Scientist: This site on YdbL, a probable chaperone-like protein from Escherichia coli, mixes oily leucines with positively charged lysines and arginines, mostly on helices. How does a nanobody cover the greasy parts without leaving those charges buried and unpaired?

The target sequence is: LTLDEARTQGRVGETFYGYLVALKTDAETEKLVADINAERKASYQQLAKQNNVSVDDIAKLAGQKLVARAKPGEYVQGINGKWVRKF

The starting nanobody is: EVQLVESGGGLVQPGGSLTLSCAASGSDLAFFDLAWYRQAPGKKRELVAEINIFGETSYMDSVKGRFTISRDNAKNSVYLQMNSLRAEDTAVYYCAANALLSKGPEYDHWGQGTLVTVSS

Folding the sequences together gives this model.
């Protein structure tokens, strides 16, 4: 299962906090999300250290961009925290 | 301020391949989300491919399977491998960047473009 496939199939969604969420409970989807978030967290930690900013701040900046750039049909967290399918 | 310079454009026959390069100076691309856009004469500029700071990619439908975006942070560069080129791929190709630490998702740093012509 690739990230692109999972996004297209509605199995994952992007958050404003820079981490992916599994929208389905199957093991394949949960493993993909765990793997992606571990890689993202490591990158956020490295970038935060290099730029002397908090991990949470970098992740939130990235999250805003990930949500904004999601393609039609993909799921994102809406302004009130509810899931919205991109038009 | 990051400055972007594209290269690798040229004339190629249908079915051929080209590799576009975009070299950055003034900032470390590791902190940037990156994209390739293109604009054909008389048409609106369109997003071709994106690659974020994690290396996660996205492609417009018409190039999926034919084009590959990649980044090499050690060389401060982003690439577009274009295979199975078609006449409709003829355009000026632009490298674009958005700093992770900036607020907002818009690509606001642009190169000058490199022309790709697919013609027999």
């Amino acid at each position: 299962l690739t990230l692109d496939e999972a996004r297209t199939q509605g199995r994952v969604g992007e958050t404003f906090y820079g981490y992916l969420v599994a929208l389905k409970t199957d093991a394949e989807t949960e493993k993909l999300v765990a793997d992606i978030n571990a890689e993202r967290k490591a990158s956020y930690q490295q970038l935060a250290k290099q730029n002397n900013v908090s991990v949470d701040d970098i992740a939130k900046l990235a999250g805003q961009k990930l949500v904004a750039r999601a393609k039609p049909g993909e799921y994102v967290q809406g302004i009130n925290g509810k899931w919205v399918r991109k038009f | 301020e990051v400055q972007l310079v594209e290269s690798g454009g040229g004339l190629v026959q249908p079915g051929g391949s080209l590799t576009l390069s975009c070299a950055a100076s003034g900032s470390d691309l590791a902190f940037f989300d990156l994209a390739w856009y293109r604009q054909a004469p008389g048409k609106k500029r369109e997003l071709v491919a994106e690659i974020n700071i994690f290396g996660e990619t996205s492609y417009m439908d018409s190039v999926k399977g034919r084009f590959t975006i990649s980044r090499d942070n050690a060389k401060n560069s982003v690439y577009l491998q274009m295979n199975s080129l078609r006449a409709e791929d003829t355009a000026v190709y632009y490298c674009a960047a958005n700093a992770l630490l900036s607020k907002g998702p818009e690509y606001d740093h642009w190169g000058q473009g490199t022309l790709v012509t697919v013609s027999s």

Colleague: All the structures and outcomes here are computed, not measured. Numbering is sequential along each chain, with no antibody scheme. Initially, the binder's Phe31 rests against target Leu47, Gln50 and Asn51, and its Phe54 against target Arg40, Ser43 and Tyr44. Binder Asp33, Glu56 and Lys64 form salt bridges with target Arg69, Arg40 and Asp4, respectively, while CDR3 hydrogen-bonds to target Lys65 and Arg69.

Scientist: Is this binder improved by E50Q in CDR2 with N98Y in CDR3?

Colleague: It appears not; predicted binding worsens greatly. Binder Asn98 originally hydrogen-bonds to target Lys65 and Arg69, and binder Glu50 grazes that arginine. A bulky tyrosine may not fit there, but the variant cannot be placed reliably, and neither substitution can be blamed alone.

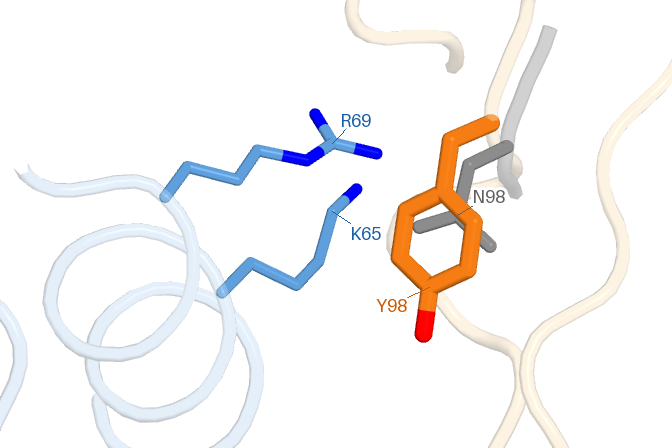
N98Y is shown by target Lys65 and Arg69, with the old side chain gray, the new one orange and target residues blue. Each close-up shows one of several predicted models, with close polar atoms joined by dashes; some don't hold up in repeat predictions, and the text doesn't count them.

Scientist: With Y107D in CDR3, does the starting binder become less sticky?

Colleague: Yes, far less sticky in the prediction. Binder Tyr107 only brushes target Arg69, and the aspartate variant has no trustworthy bound structure, so contacts don't explain the loss. The ring may support the loop's shape.

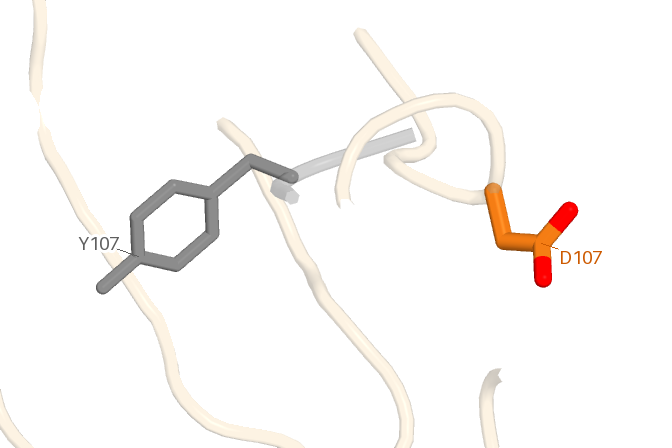
Y107D is shown with the old binder laid onto the new pose and no target residue near enough to draw.

Scientist: What is the expected outcome of F31N in CDR1 with L100V in CDR3?

Colleague: Likely improved over the start, so both carry forward. Binder Asn31 only skims target Leu47 and Gln50, where phenylalanine lies snugly. Binder Val100 gives up leucine's packing against target Ile58 and Ala62 but keeps the backbone hydrogen bond to target Lys65. A salt bridge appears between binder Asp61 and target Lys71, though the contacts leave it unclear why less packing comes with a gain.

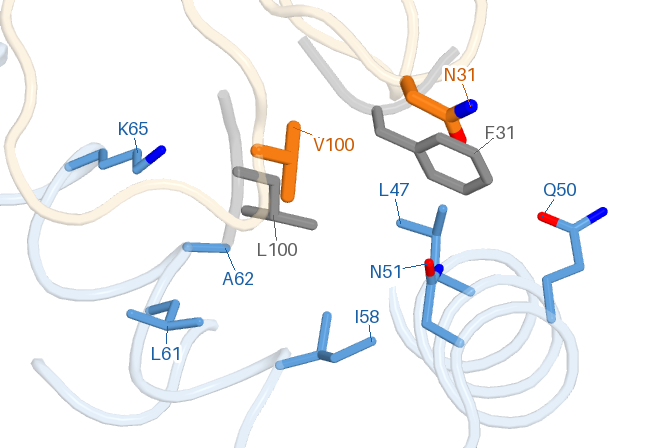
L100V and F31N are shown with target Leu47, Gln50, Asn51, Ile58, Ala62 and Lys65.

Scientist: In what direction, if any, would F54Y in CDR2 move binding?

Colleague: Sharply downward from the best design so far, the prediction says. The binder's ring still meets target Arg40, Ser43 and Tyr44, and gains a hydrogen bond to Tyr44. Elsewhere, binder Asp61 loses its salt bridge and binder Tyr107 its packing against target Arg69. Perhaps accommodating the hydroxyl shifts the interface at a cost the new bond cannot repay.

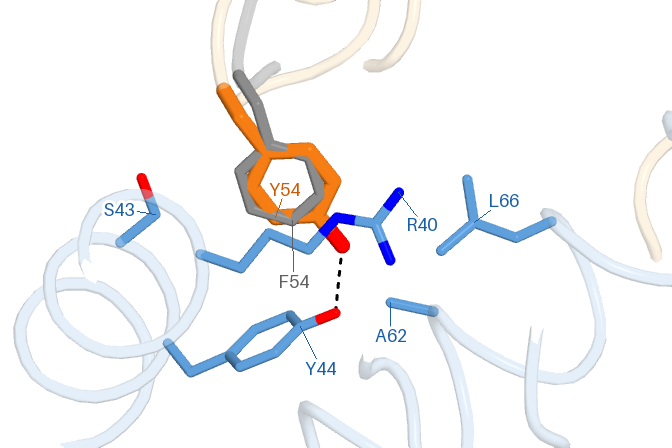
F54Y is shown among target Arg40, Ser43, Tyr44, Ala62 and Leu66.

Scientist: Is the binder improved by D33V in CDR1 with N52I in CDR2?

Colleague: It appears not; modelled binding is much worse. Binder Ile52 settles against target Leu66, which asparagine hardly reaches. Binder Val33 still touches target Arg69 but cannot form aspartate's salt bridge, and CDR3 loses some contact with target Lys65. Depriving the arginine of its charge partner is a plausible cause, though this step doesn't isolate it.

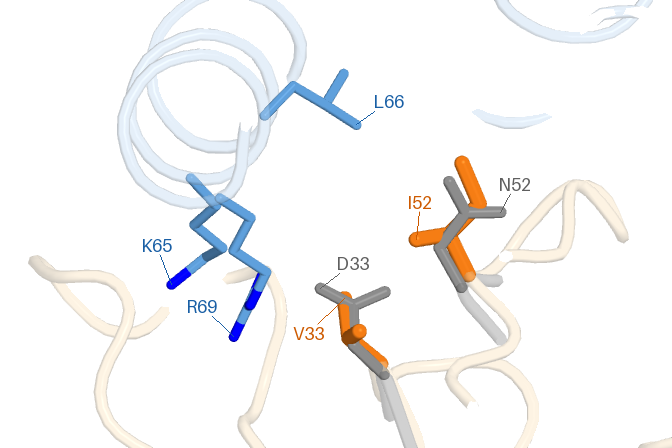
D33V and N52I are shown with target Lys65, Leu66 and Arg69.

Scientist: Does G104Y in CDR3 make the binder less sticky?

Colleague: No, it is predicted to be about equally sticky, and glycine stays. Either residue at binder position 104 makes only glancing contact with target Lys65, so the ring seems to find little to hold. Contacts gained and lost elsewhere may cancel.

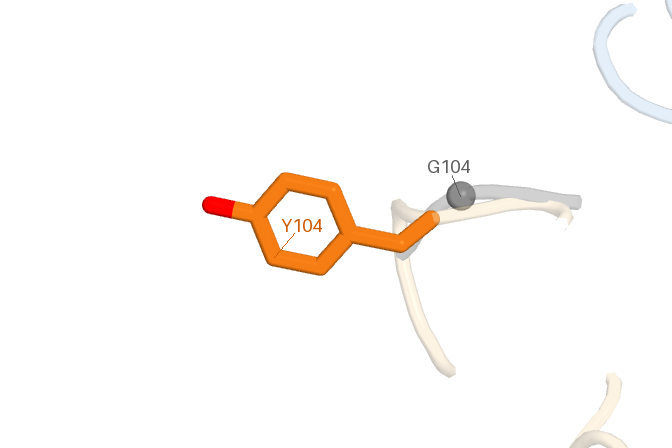
G104Y is shown with no target residue close enough to draw.

Scientist: What should we expect from N52Y in CDR2 with P105T in CDR3?

Colleague: Improved predicted binding, making this the best design so far. Binder Tyr52 lies against target Leu66 and Arg69, where asparagine only grazes the leucine. An aromatic ring can suit both an oily side chain and arginine's flat charged group. Binder Thr105 keeps proline's packing against target Lys65 and Ala68 and its backbone bond to Arg69, while trading packing on Arg69 for target Gln64. Binder Phe54 also reaches target Leu66. The credit belongs to the pair.

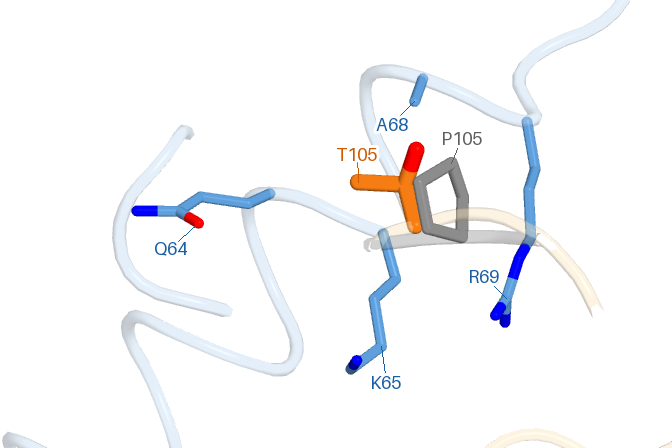
P105T is shown with target Gln64, Lys65, Ala68 and Arg69.

Scientist: Which way, if any, would Y52L with G104W move binding?

Colleague: Downward, as computed. Binder Leu52 scarcely reaches target Leu66 and Arg69, which tyrosine covers. Binder Trp104 retains glycine's backbone bond to target Lys65, but binder Ser102 loses a hydrogen bond to that lysine. The missing ring at 52, the added bulk in CDR3, or both could be responsible.

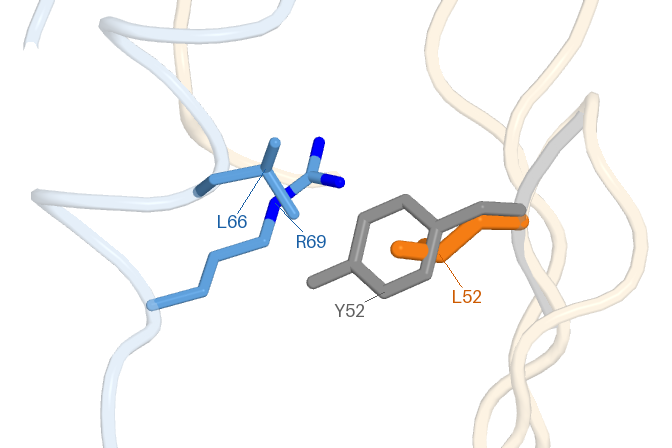
Y52L is shown beside target Leu66 and Arg69.

Scientist: Is the binder improved by Y52F with G104S?

Colleague: It appears not; predicted binding worsens. Binder Phe52 preserves the packing against target Leu66 and Arg69. However, binder Ser104 lacks glycine's backbone bond to target Lys65, and binder Ser102 again loses a bond there. Disturbing this loop may matter, but so may removing tyrosine's hydroxyl.

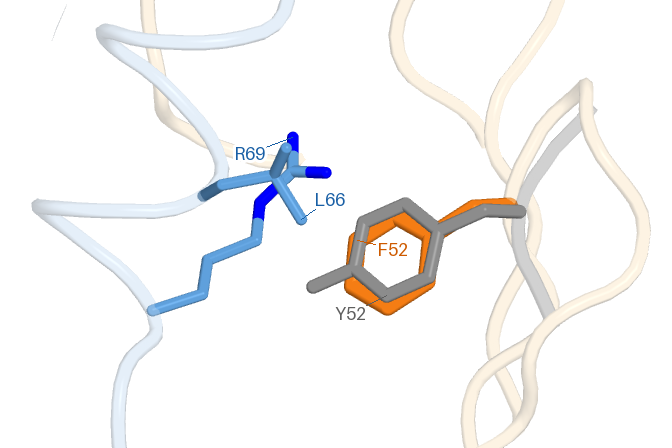
Y52F is shown beside target Leu66 and Arg69.

Scientist: With F54D and Y59Q, both in CDR2, does the binder become less sticky?

Colleague: Yes, it is expected to. Binder Phe54 spans target Arg40, Tyr44 and Leu66, whereas aspartate meets only Arg40, without a salt bridge. Binder Gln59 keeps tyrosine's backbone bond to target Lys71. Lost aromatic packing at 54 seems the likelier cause, although the substitutions come together.

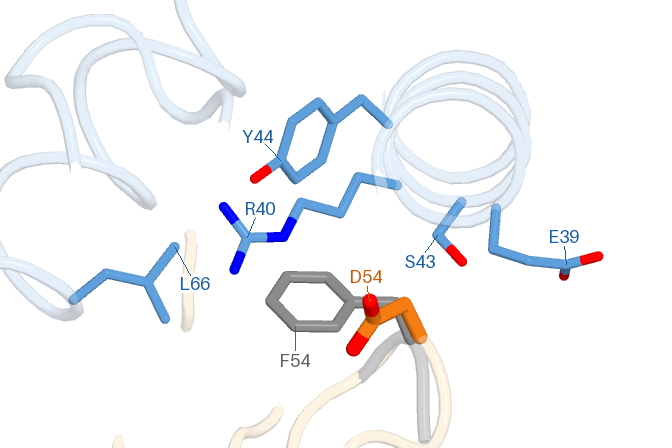
F54D is shown with target Glu39, Arg40, Ser43, Tyr44 and Leu66.

Scientist: What is the expected outcome of I53V in CDR2?

Colleague: Likely a slight improvement on the best design so far, and it is kept. Binder Ile53 leans on target Tyr44, while the shorter valine meets target Leu47. Binder Val100 loses contact with that leucine, and binder Asn31 gains a hydrogen bond to target Asn51. The smaller side chain may let the loops settle a little better.

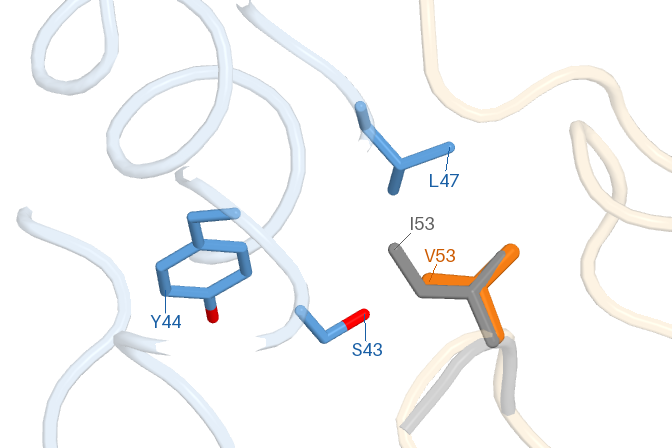
I53V is shown with target Ser43, Tyr44 and Leu47.

Scientist: In what direction, if any, would S58N in CDR2 with N98D in CDR3 move binding?

Colleague: Predicted binding stays about where it is, so neither is adopted. Binder Asp98 replaces asparagine's hydrogen bonds with salt bridges to target Lys65 and Arg69. Binder position 58 switches its hydrogen bond from target Lys71 to Arg7. The cost of stripping water from a charge may offset the bridges, or the substitutions may cancel each other.

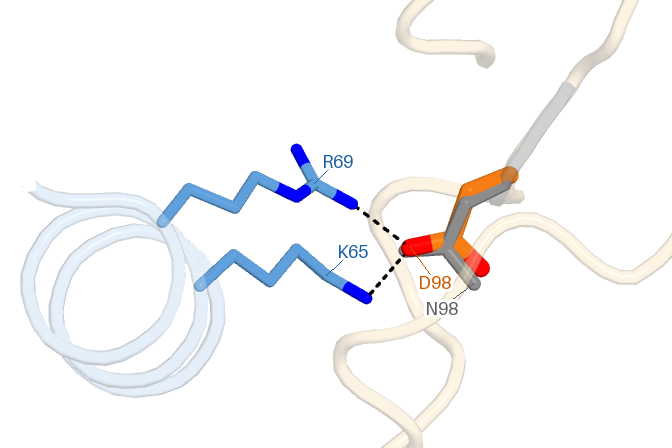
N98D is shown with target Lys65 and Arg69.

Scientist: Is the binder improved by N98Q alone?

Colleague: It appears not; computed binding weakens. Binder Gln98 still hydrogen-bonds to target Arg69 but merely rests against Lys65. Binder Ala99 and Ser102 also lose bonds to that lysine, though binder Val100 gains one. The extra methylene probably upsets a closely spaced polar network.

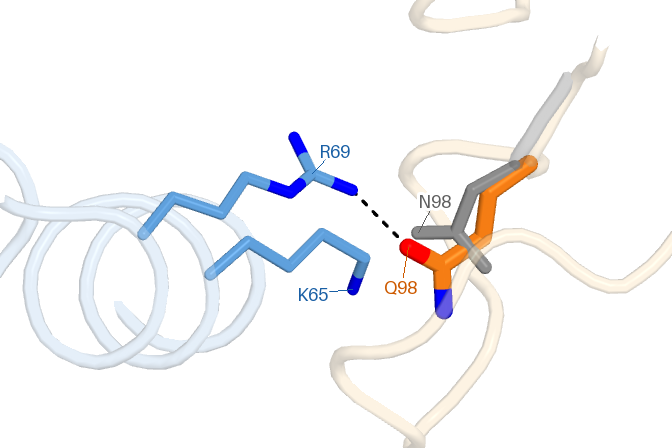
N98Q is shown with target Lys65 and Arg69.

Scientist: Do A99S and T105V, both in CDR3, make the binder less sticky?

Colleague: No, about equally sticky by prediction, and they are not carried forward. Binder Ser99 keeps alanine's backbone bond to target Lys65. Binder Val105 loses threonine's contact with target Gln64 but retains the packing against Lys65 and Ala68 and the backbone bond to Arg69. These positions may tolerate modest changes because their hydrogen bonds use the main chain.

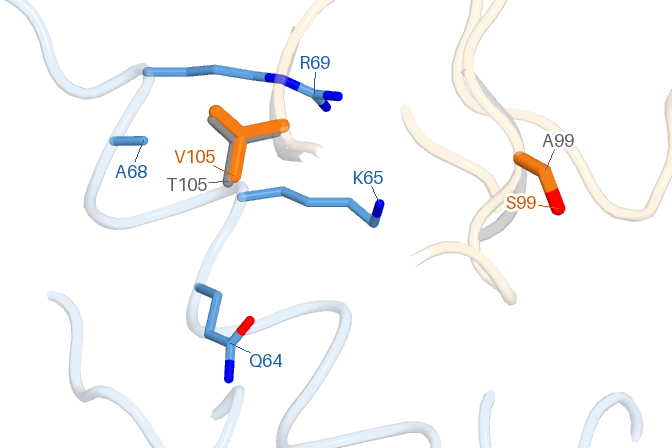
T105V and A99S are shown with target Gln64, Lys65, Ala68 and Arg69.

Scientist: Which design is best overall?

Colleague: The one carrying F31N, N52Y, I53V, L100V and P105T. It is predicted to bind far better than the start, with a confidently modelled interface.

Its sequence is: EVQLVESGGGLVQPGGSLTLSCAASGSDLANFDLAWYRQAPGKKRELVAEIYVFGETSYMDSVKGRFTISRDNAKNSVYLQMNSLRAEDTAVYYCAANAVLSKGTEYDHWGQGTLVTVSS

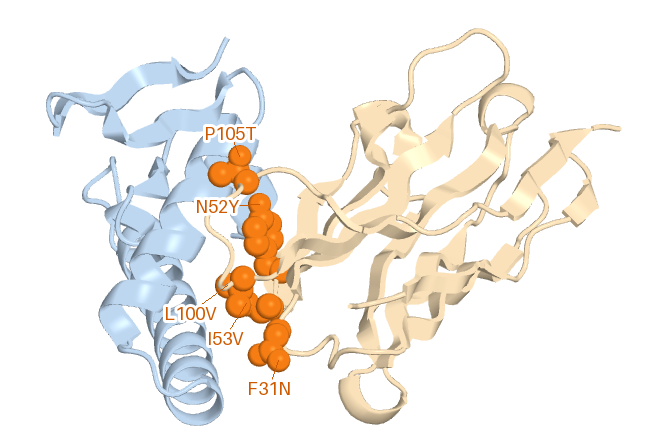
The whole final complex is shown with the target pale blue, the binder pale orange and side chains that differ from the start as orange spheres.

Scientist: So what does this target want from a binder?

Colleague: The predictions favor aromatic packing surrounded by partners for the target's charges. In CDR2, that means phenylalanine at 54 against target Arg40, Tyr44 and Leu66, and a slight preference for valine at 53. Binder Tyr52 covers target Leu66 and Arg69, though its support comes only from paired substitutions. Binder Asp33 pairs with target Arg69, and binder Glu56 with target Arg7 and Arg40.

In CDR3, they favor a short polar residue at 98, asparagine or possibly aspartate, and tyrosine at 107. Binder Ala99, Ser102 and Gly104 supply hydrogen bonds around target Lys65, with a compact threonine or valine at binder position 105. They discourage tyrosine at binder position 54, glutamine at 98 and aspartate at 107, and, less certainly, removing the rings at 52 and 54 or the charge at 33. An added hydrogen bond or salt bridge does not by itself bring better predicted binding.